# Nanobody variants against a putative ComF operon protein from Bacillota

Target sequence (possibly one domain of the protein): MLKNYVEVAVAEVFDDVLAEIRKRKPDLCGCERCREDVMAIALNRLPPKYIATDKGEIFTSVDFSRVGGKAEIIANLIPAFELVDKRPRHVR

Starting nanobody, numbered sequentially along the chain: QVQLVESGGGLVQPGGSLRLSCVDSRSSVSDNSQNWYRQAPGKERELVAALAKSGRPVYADSVKGRFTISRDNAKNTVYLQMRDLKPEDTAVYYCNLMLDNPFEPDPWGQGTQVTVSS

The predicted pose of the binder on its target:
């Protein structure tokens, strides 16, 4: 199947960034709708890295050298969380 | 249009320091997240440092402990303080802003050259 490896990398980092922001904003929403919005904003700013994988393949660890580094992913997730927090698509 | 201007680049010896500045007279730096990227010839650009609206910094592993990002809201300026510079830091350094509207292109400066050579 075709997969954007950057999406895999962002998903790996997502919960750690959420937890870190929650130290200052404990009520920051992490539901599936907010997650999707945050992921979309961040991924639209990151260059894609498409790969072909076998169906059901599981990555046990992400190689961040293949996606321009973990710092860039974090730098794009934080503003995405802030933007979604201002305008959630659901009732909290 | 948003116009970002980087300055402070130059030629410096290994172990030296430079402070880069990024200014925009048309928007407030406090309203946006700001980033510094660099690009060496023949290489892809890479993130160096980022500063969220909240003031939280993010650094590439290659520059942690040597570079510091900050902003001065009164001067509408974002800084990158670079210390202990190494030949591998040689690149064109660009700043950009992350706008609150994700459907508009984020603005970029034209870059400032940093060269670390003996």
């Amino acid at each position: 199947m075709l997969k954007n490896y950057v999406e895999v990398a962002v998903a790996e980092v997502f919960d750690d960034v959420l937890a870190e922001i929650r130290k200052r904003k404990p009520d920051l929403c992490g539901c599936e709708r907010c997650r999707e919005d945050v992921m979309a904003i961040a991924l639209n700013r990151l260059p894609p890295k498409y790969i072909a994988t076998d169906k059901g393949e599981i990555f046990t660890s992400v190689d961040f050298s293949r996606v321009g580094g973990k710092a860039e992913i974090i730098a794009n997730l934080i503003p995405a969380f802030e933007l979604v927090d201002k305008r959630p698509r659901h009732v909290r | 249009q948003v116009q970002l201007v980087e300055s402070g680049g130059g030629l410096v010896q290994p172990g030296g320091s430079l402070r880069l500045s990024c200014v925009d007279s048309r928007s407030s730096v406090s309203d946006n997240s700001q980033n510094w990227y660099r690009q060496a010839p023949g290489k892809e650009r890479e993130l160096v440092a980022a500063l969220a609206k909240s003031g939280r910094p993010v650094y590439a592993d290659s520059v942690k402990g040597r570079f510091t990002i900050s902003r001065d809201n009164a001067k509408n300026t974002v800084y990158l303080q670079m210390r202990d510079l190494k030949p591998e830091d040689t690149a064109v350094y660009y700043c950009n802003l992350m706008l609150d509207n994700p459907f508009e292109p984020d603005p970029w400066g034209q870059g400032t050259q940093v060269t670390v050579s003996s």

All structures and outcomes here are model predictions, and none has been measured.

## K53S

The nanobody's K53, in CDR2, sits close to another positive charge, target K86. Swapping it for serine is predicted to be tolerated. S53 removes the like-charge pairing and hydrogen bonds to target E82, but this brings no clear gain, and the parent sequence keeps K53.

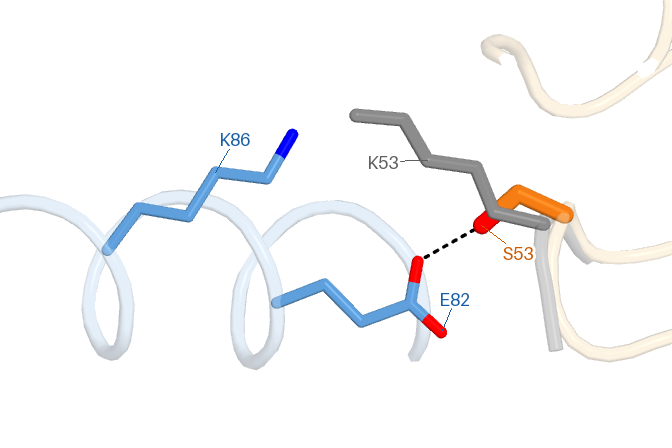
K53S near target E82 and K86, with the old side chain in gray, the new one in orange and target residues in blue. Throughout, dashed lines are the polar contacts of just the one model drawn; a bond that most other predictions lack is treated as absent in the text.

## N35S

N35, in CDR1, only grazes target A75. The serine variant is far inferior by the score and is dropped. The model cannot place it reliably on the target. So light a contact does not explain the loss, though N35 may help support the nanobody's binding face.

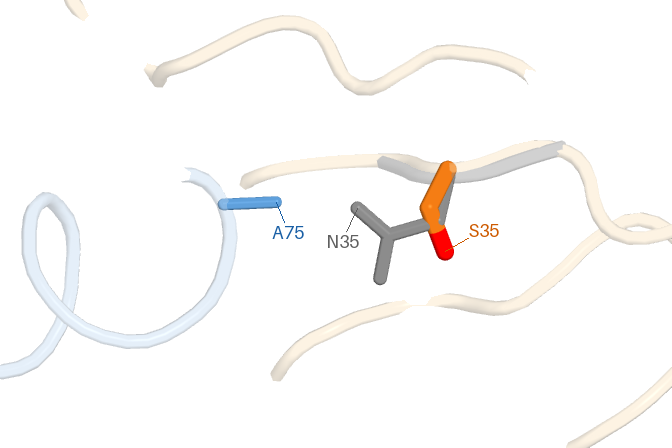
N35S laid onto the parent's pose, beside target A75.

## S33D

S33, also in CDR1, rests against target P79. Aspartate here is predicted to be highly damaging, and the variant is discarded. No convincing complex emerges, perhaps because a charged group is costly to bury against a nonpolar proline ring.

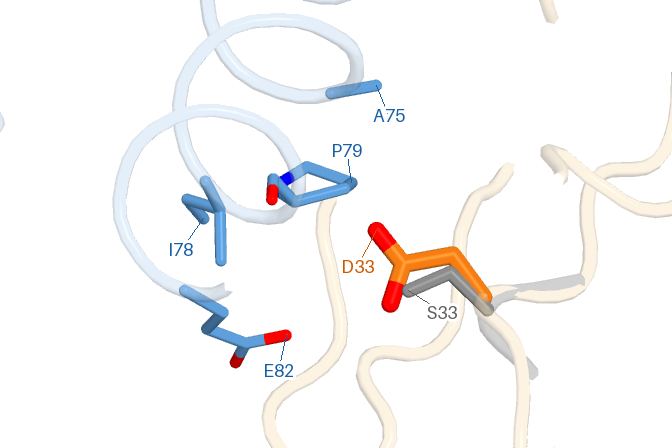
S33D laid onto the parent's pose, with target A75, I78, P79 and E82.

## A52E and M98D

A52 in CDR2 brushes target I78 and E82, while M98 in CDR3 lies against R45, N76 and P79. With both made acidic, the nanobody is much less likely to bind, by the model, and neither swap is kept.

The binding pose becomes uncertain. E52 could repel target E82, and D98 gives up a nonpolar side chain next to P79, but their effects cannot be separated.

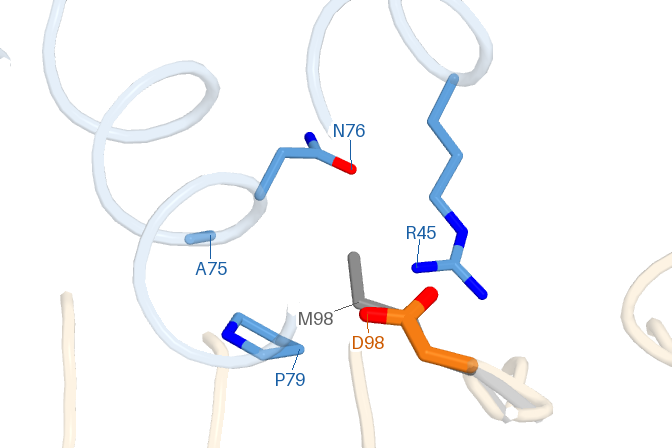
M98D laid onto the parent's pose, with target R45, A75, N76 and P79.

## S33K and R56S

This variant replaces S33, the contact with target P79, along with CDR2's R56, which lies against target E20 and I78 and forms a salt bridge with E20. By the score it is far inferior, so the parent sequence stands.

The model finds no dependable placement. Lysine may crowd P79, and serine cannot make the salt bridge. This variant alone does not show which matters.

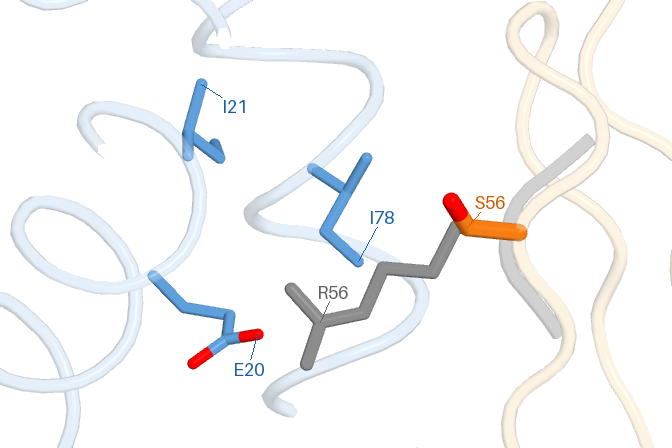
R56S laid onto the parent's pose, with target E20, I21 and I78.

## R56I and M98L

Branched hydrophobic residues replace both R56, the partner of target E20 and I78, and M98, which contacts R45, N76 and P79. The pair is predicted to be strongly advantageous and becomes the parent sequence.

I56 sits against target I78 and R24, L98 retains R45 and P79, and the nanobody's V58 gains contact with A75. The E20 salt bridge is evidently dispensable in this combination. Compact nonpolar side chains may fit these helical surfaces better than long, flexible ones, though neither swap can be credited alone.

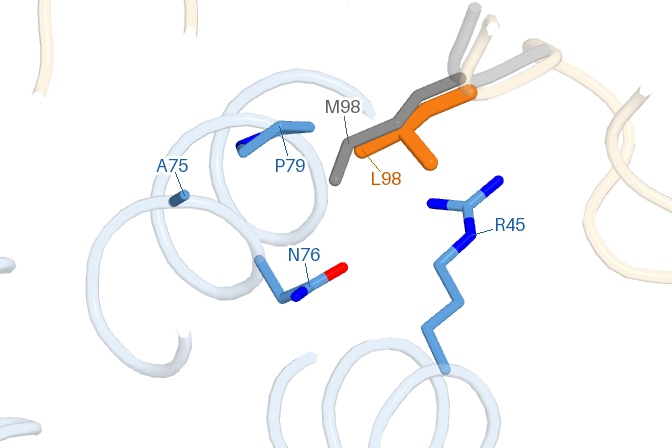
M98L with target R45, A75, N76 and P79.

## K53H

Histidine replaces the nanobody's K53, still close to target K86. The variant is about level with the parent sequence by the score and is not carried forward. H53 makes a backbone hydrogen bond with target E82. As with serine, easing the charge repulsion seems insufficient by itself.

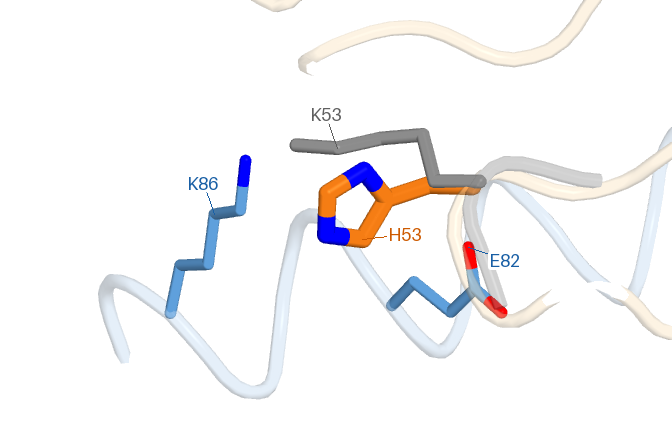
K53H with target E82 and K86.

## I56F and D100F

I56 contacts target R24 and I78, and D100 in CDR3 lies on L83 and forms a salt bridge with K86. Phenylalanine at both positions is predicted to be severely damaging, and the pair is set aside.

F56 reaches target E20 as well as R24 and I78, and F100 spreads over I41, R45, P79 and L83. However, the K86 salt bridge is gone, and the nanobody's A50 leaves A75. The lost charge pair or the added bulk may outweigh the wider contact.

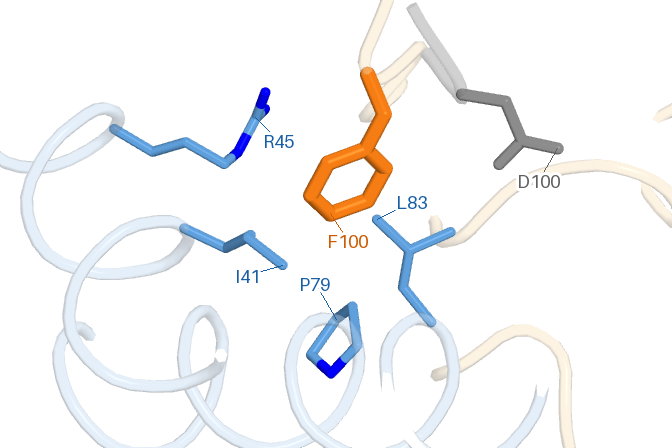
D100F with target I41, R45, P79 and L83, the old binder laid onto the new pose.

## S54N and Y59I

Both swaps are in CDR2, where S54 hydrogen bonds to target E82 and Y59 skims A71. The variant is less likely to bind, by the model, so the parent sequence is unchanged.

N54 keeps a hydrogen bond to E82, rests against it, and makes backbone hydrogen bonds with E82 and R24. I59 remains marginal. Meanwhile, the nanobody's A50 and V58 both lose target A75, suggesting that one swap or both shifts CDR2 on the helix.

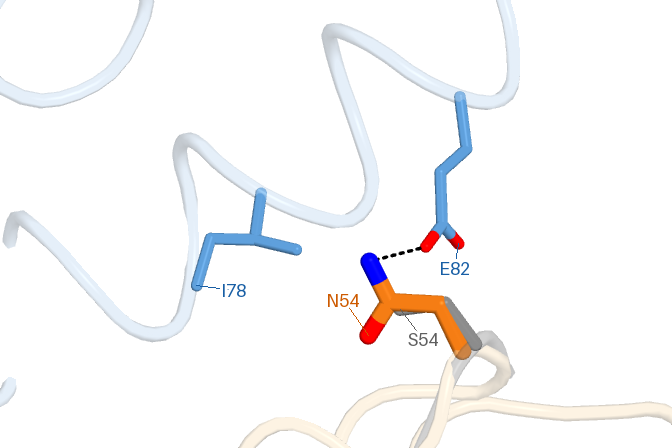
S54N with target I78 and E82.

## L99H

L99 in CDR3 makes a backbone hydrogen bond with target R45. The model predicts that histidine is tolerated, with no real gain, and L99 stays. The bond survives, as expected if it relies on the nanobody's main chain. D100 loses contact with target L83 at no evident cost.

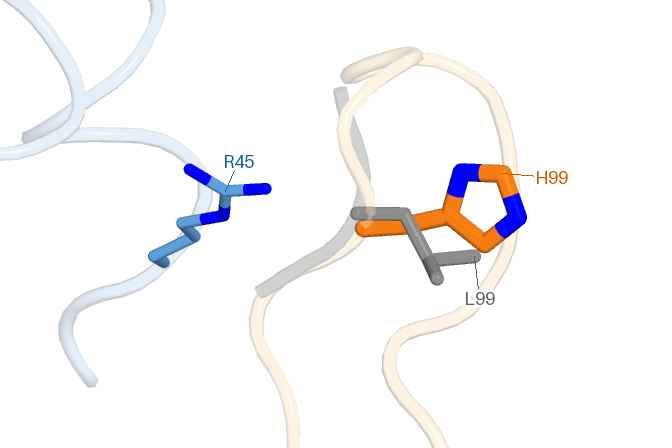
L99H beside target R45.

## S54R

Arginine replaces the nanobody's S54, a hydrogen-bond partner of target E82. This variant is inferior by the score and is not retained.

R54 has a backbone hydrogen bond with E82 but forms no salt bridge, and its charge lands near target R24. I56 also loses target I78, and V58 loses A75. Repulsion may contribute, although the asparagine variant hints that size alone could disturb this loop.

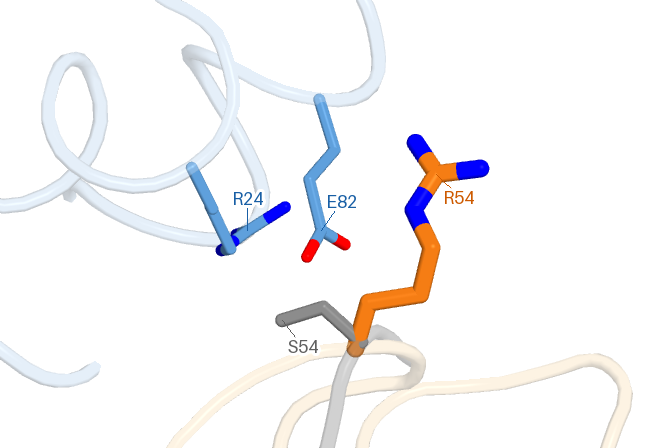
S54R with target R24 and E82.

## A52S

The nanobody's A52 lies at the fringe of target I78 and E82. Serine is predicted to be tolerated but no better, so alanine remains. S52 adds a hydrogen bond to E82, which may only repay the cost of taking these polar groups out of water.

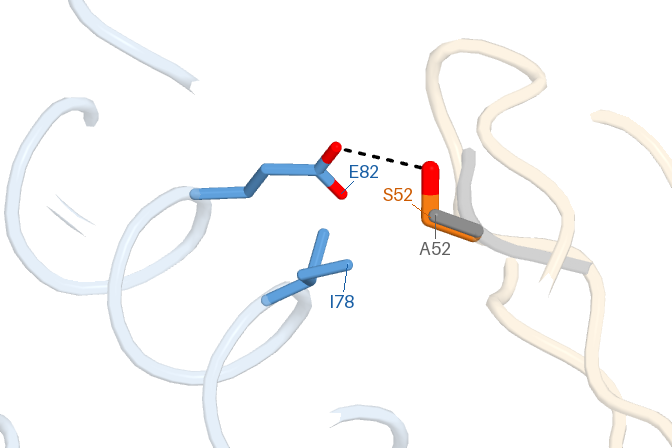
A52S with target I78 and E82.

## K53G

This swap removes the side chain of the nanobody's K53, next to target K86. By the model, the variant is more likely to bind, and it becomes the parent sequence.

G53 makes only a glancing contact with target E82. Charge removal is unlikely to be the whole reason, since serine and histidine give no gain. Glycine may allow a backbone conformation that suits CDR2, but the contacts do not establish this.

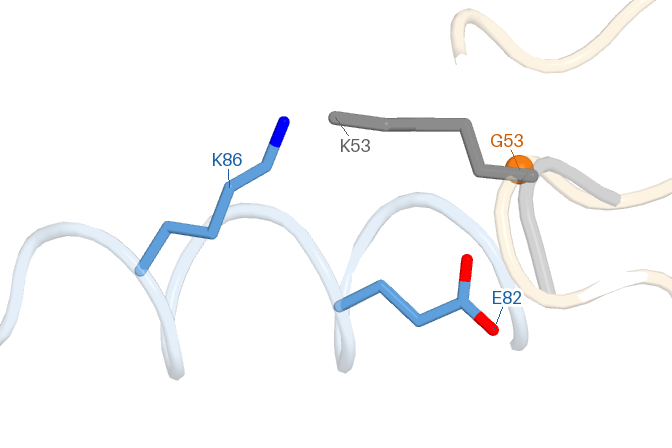
K53G with target E82 and K86.

## L98I and F103Y

In CDR3, L98 sits against target R45 and P79, while F103 has no consistent target contact. Swapping them for isoleucine and tyrosine is predicted to be damaging, and both are rejected.

I98 touches the same residues, and Y103 stays off the target. The nanobody's A52 gains target I78, while V58 loses A75. Isoleucine's branch near the backbone may alter the fit, though an effect of Y103 on the loop cannot be excluded.

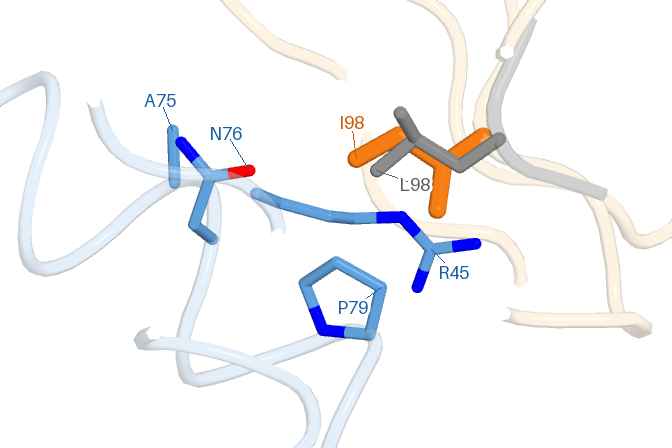
L98I with target R45, A75, N76 and P79.

## I56N

The nanobody's I56, against target R24 and I78, becomes a polar asparagine. The score shows essentially no change, and the parent sequence keeps isoleucine.

N56 holds no lasting contact. The nanobody's A52 picks up target A75 and I78, perhaps compensating as A50 and V58 leave A75. A hydrophobic residue at 56 therefore appears optional in this background.

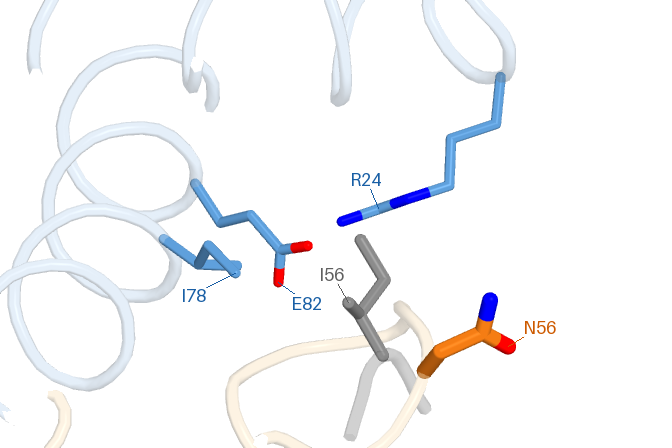
I56N with target R24, I78 and E82.

## S33R

Arginine replaces S33, the CDR1 contact with target P79. The nanobody becomes far less likely to bind, by the model, and serine is retained.

R33 still touches P79, but its charge approaches target K86, and the nanobody's D100 loses its salt bridge to that lysine. Since aspartate also fares badly, the position probably needs a small, uncharged residue.

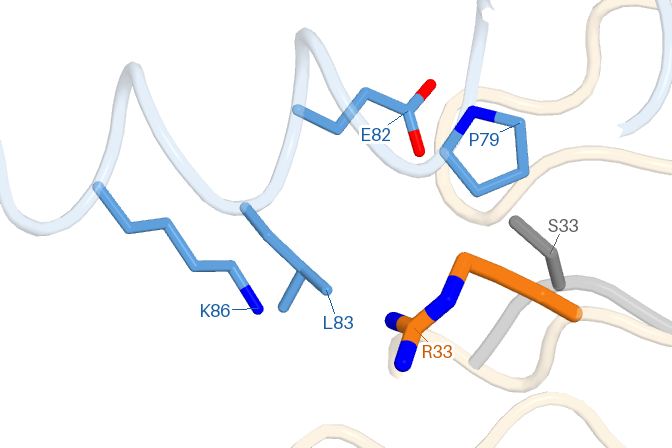
S33R with target P79, E82, L83 and K86.

## The final design

The best design carries K53G, R56I and M98L. It is far superior to the starting nanobody by the score, and the model is confident in its interface.

Final sequence: QVQLVESGGGLVQPGGSLRLSCVDSRSSVSDNSQNWYRQAPGKERELVAALAGSGIPVYADSVKGRFTISRDNAKNTVYLQMRDLKPEDTAVYYCNLLLDNPFEPDPWGQGTQVTVSS

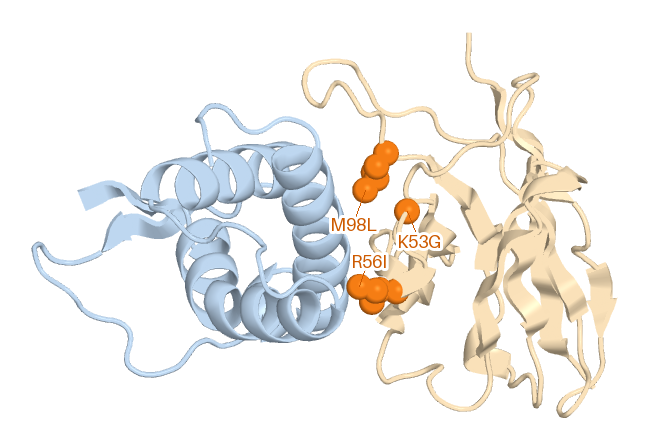
The final complex, with the target in pale blue, the nanobody in pale orange and side chains that differ from the start as orange spheres.

## What this target wants from a binder

The predictions favor compact, mostly nonpolar side chains along the target's helical surface from A71 to L83. The nanobody's L47, A50 and V58 cover A75, S33 and L98 meet P79, and P102 contacts I41 and L83. Leucine is the best-supported choice at 98, although it is never tested alone. Position 56 accepts isoleucine or asparagine, and glycine is preferred at 53.

The favored design also keeps polar partners for the target's charges. Y37 hydrogen bonds to E72 and S54 to E82, D100 pairs with K86, and D106 pairs with R45, which also makes a backbone hydrogen bond at position 99.

The predictions argue against charge or bulk at 33, serine in place of N35, larger residues at 54, and new positive charges near target R24 or K86. Acidic residues at 52 and 98 together, or phenylalanines at 56 and 100 together, also fare poorly. Extra hydrogen bonds to E82 and broader contact do not by themselves improve predicted binding.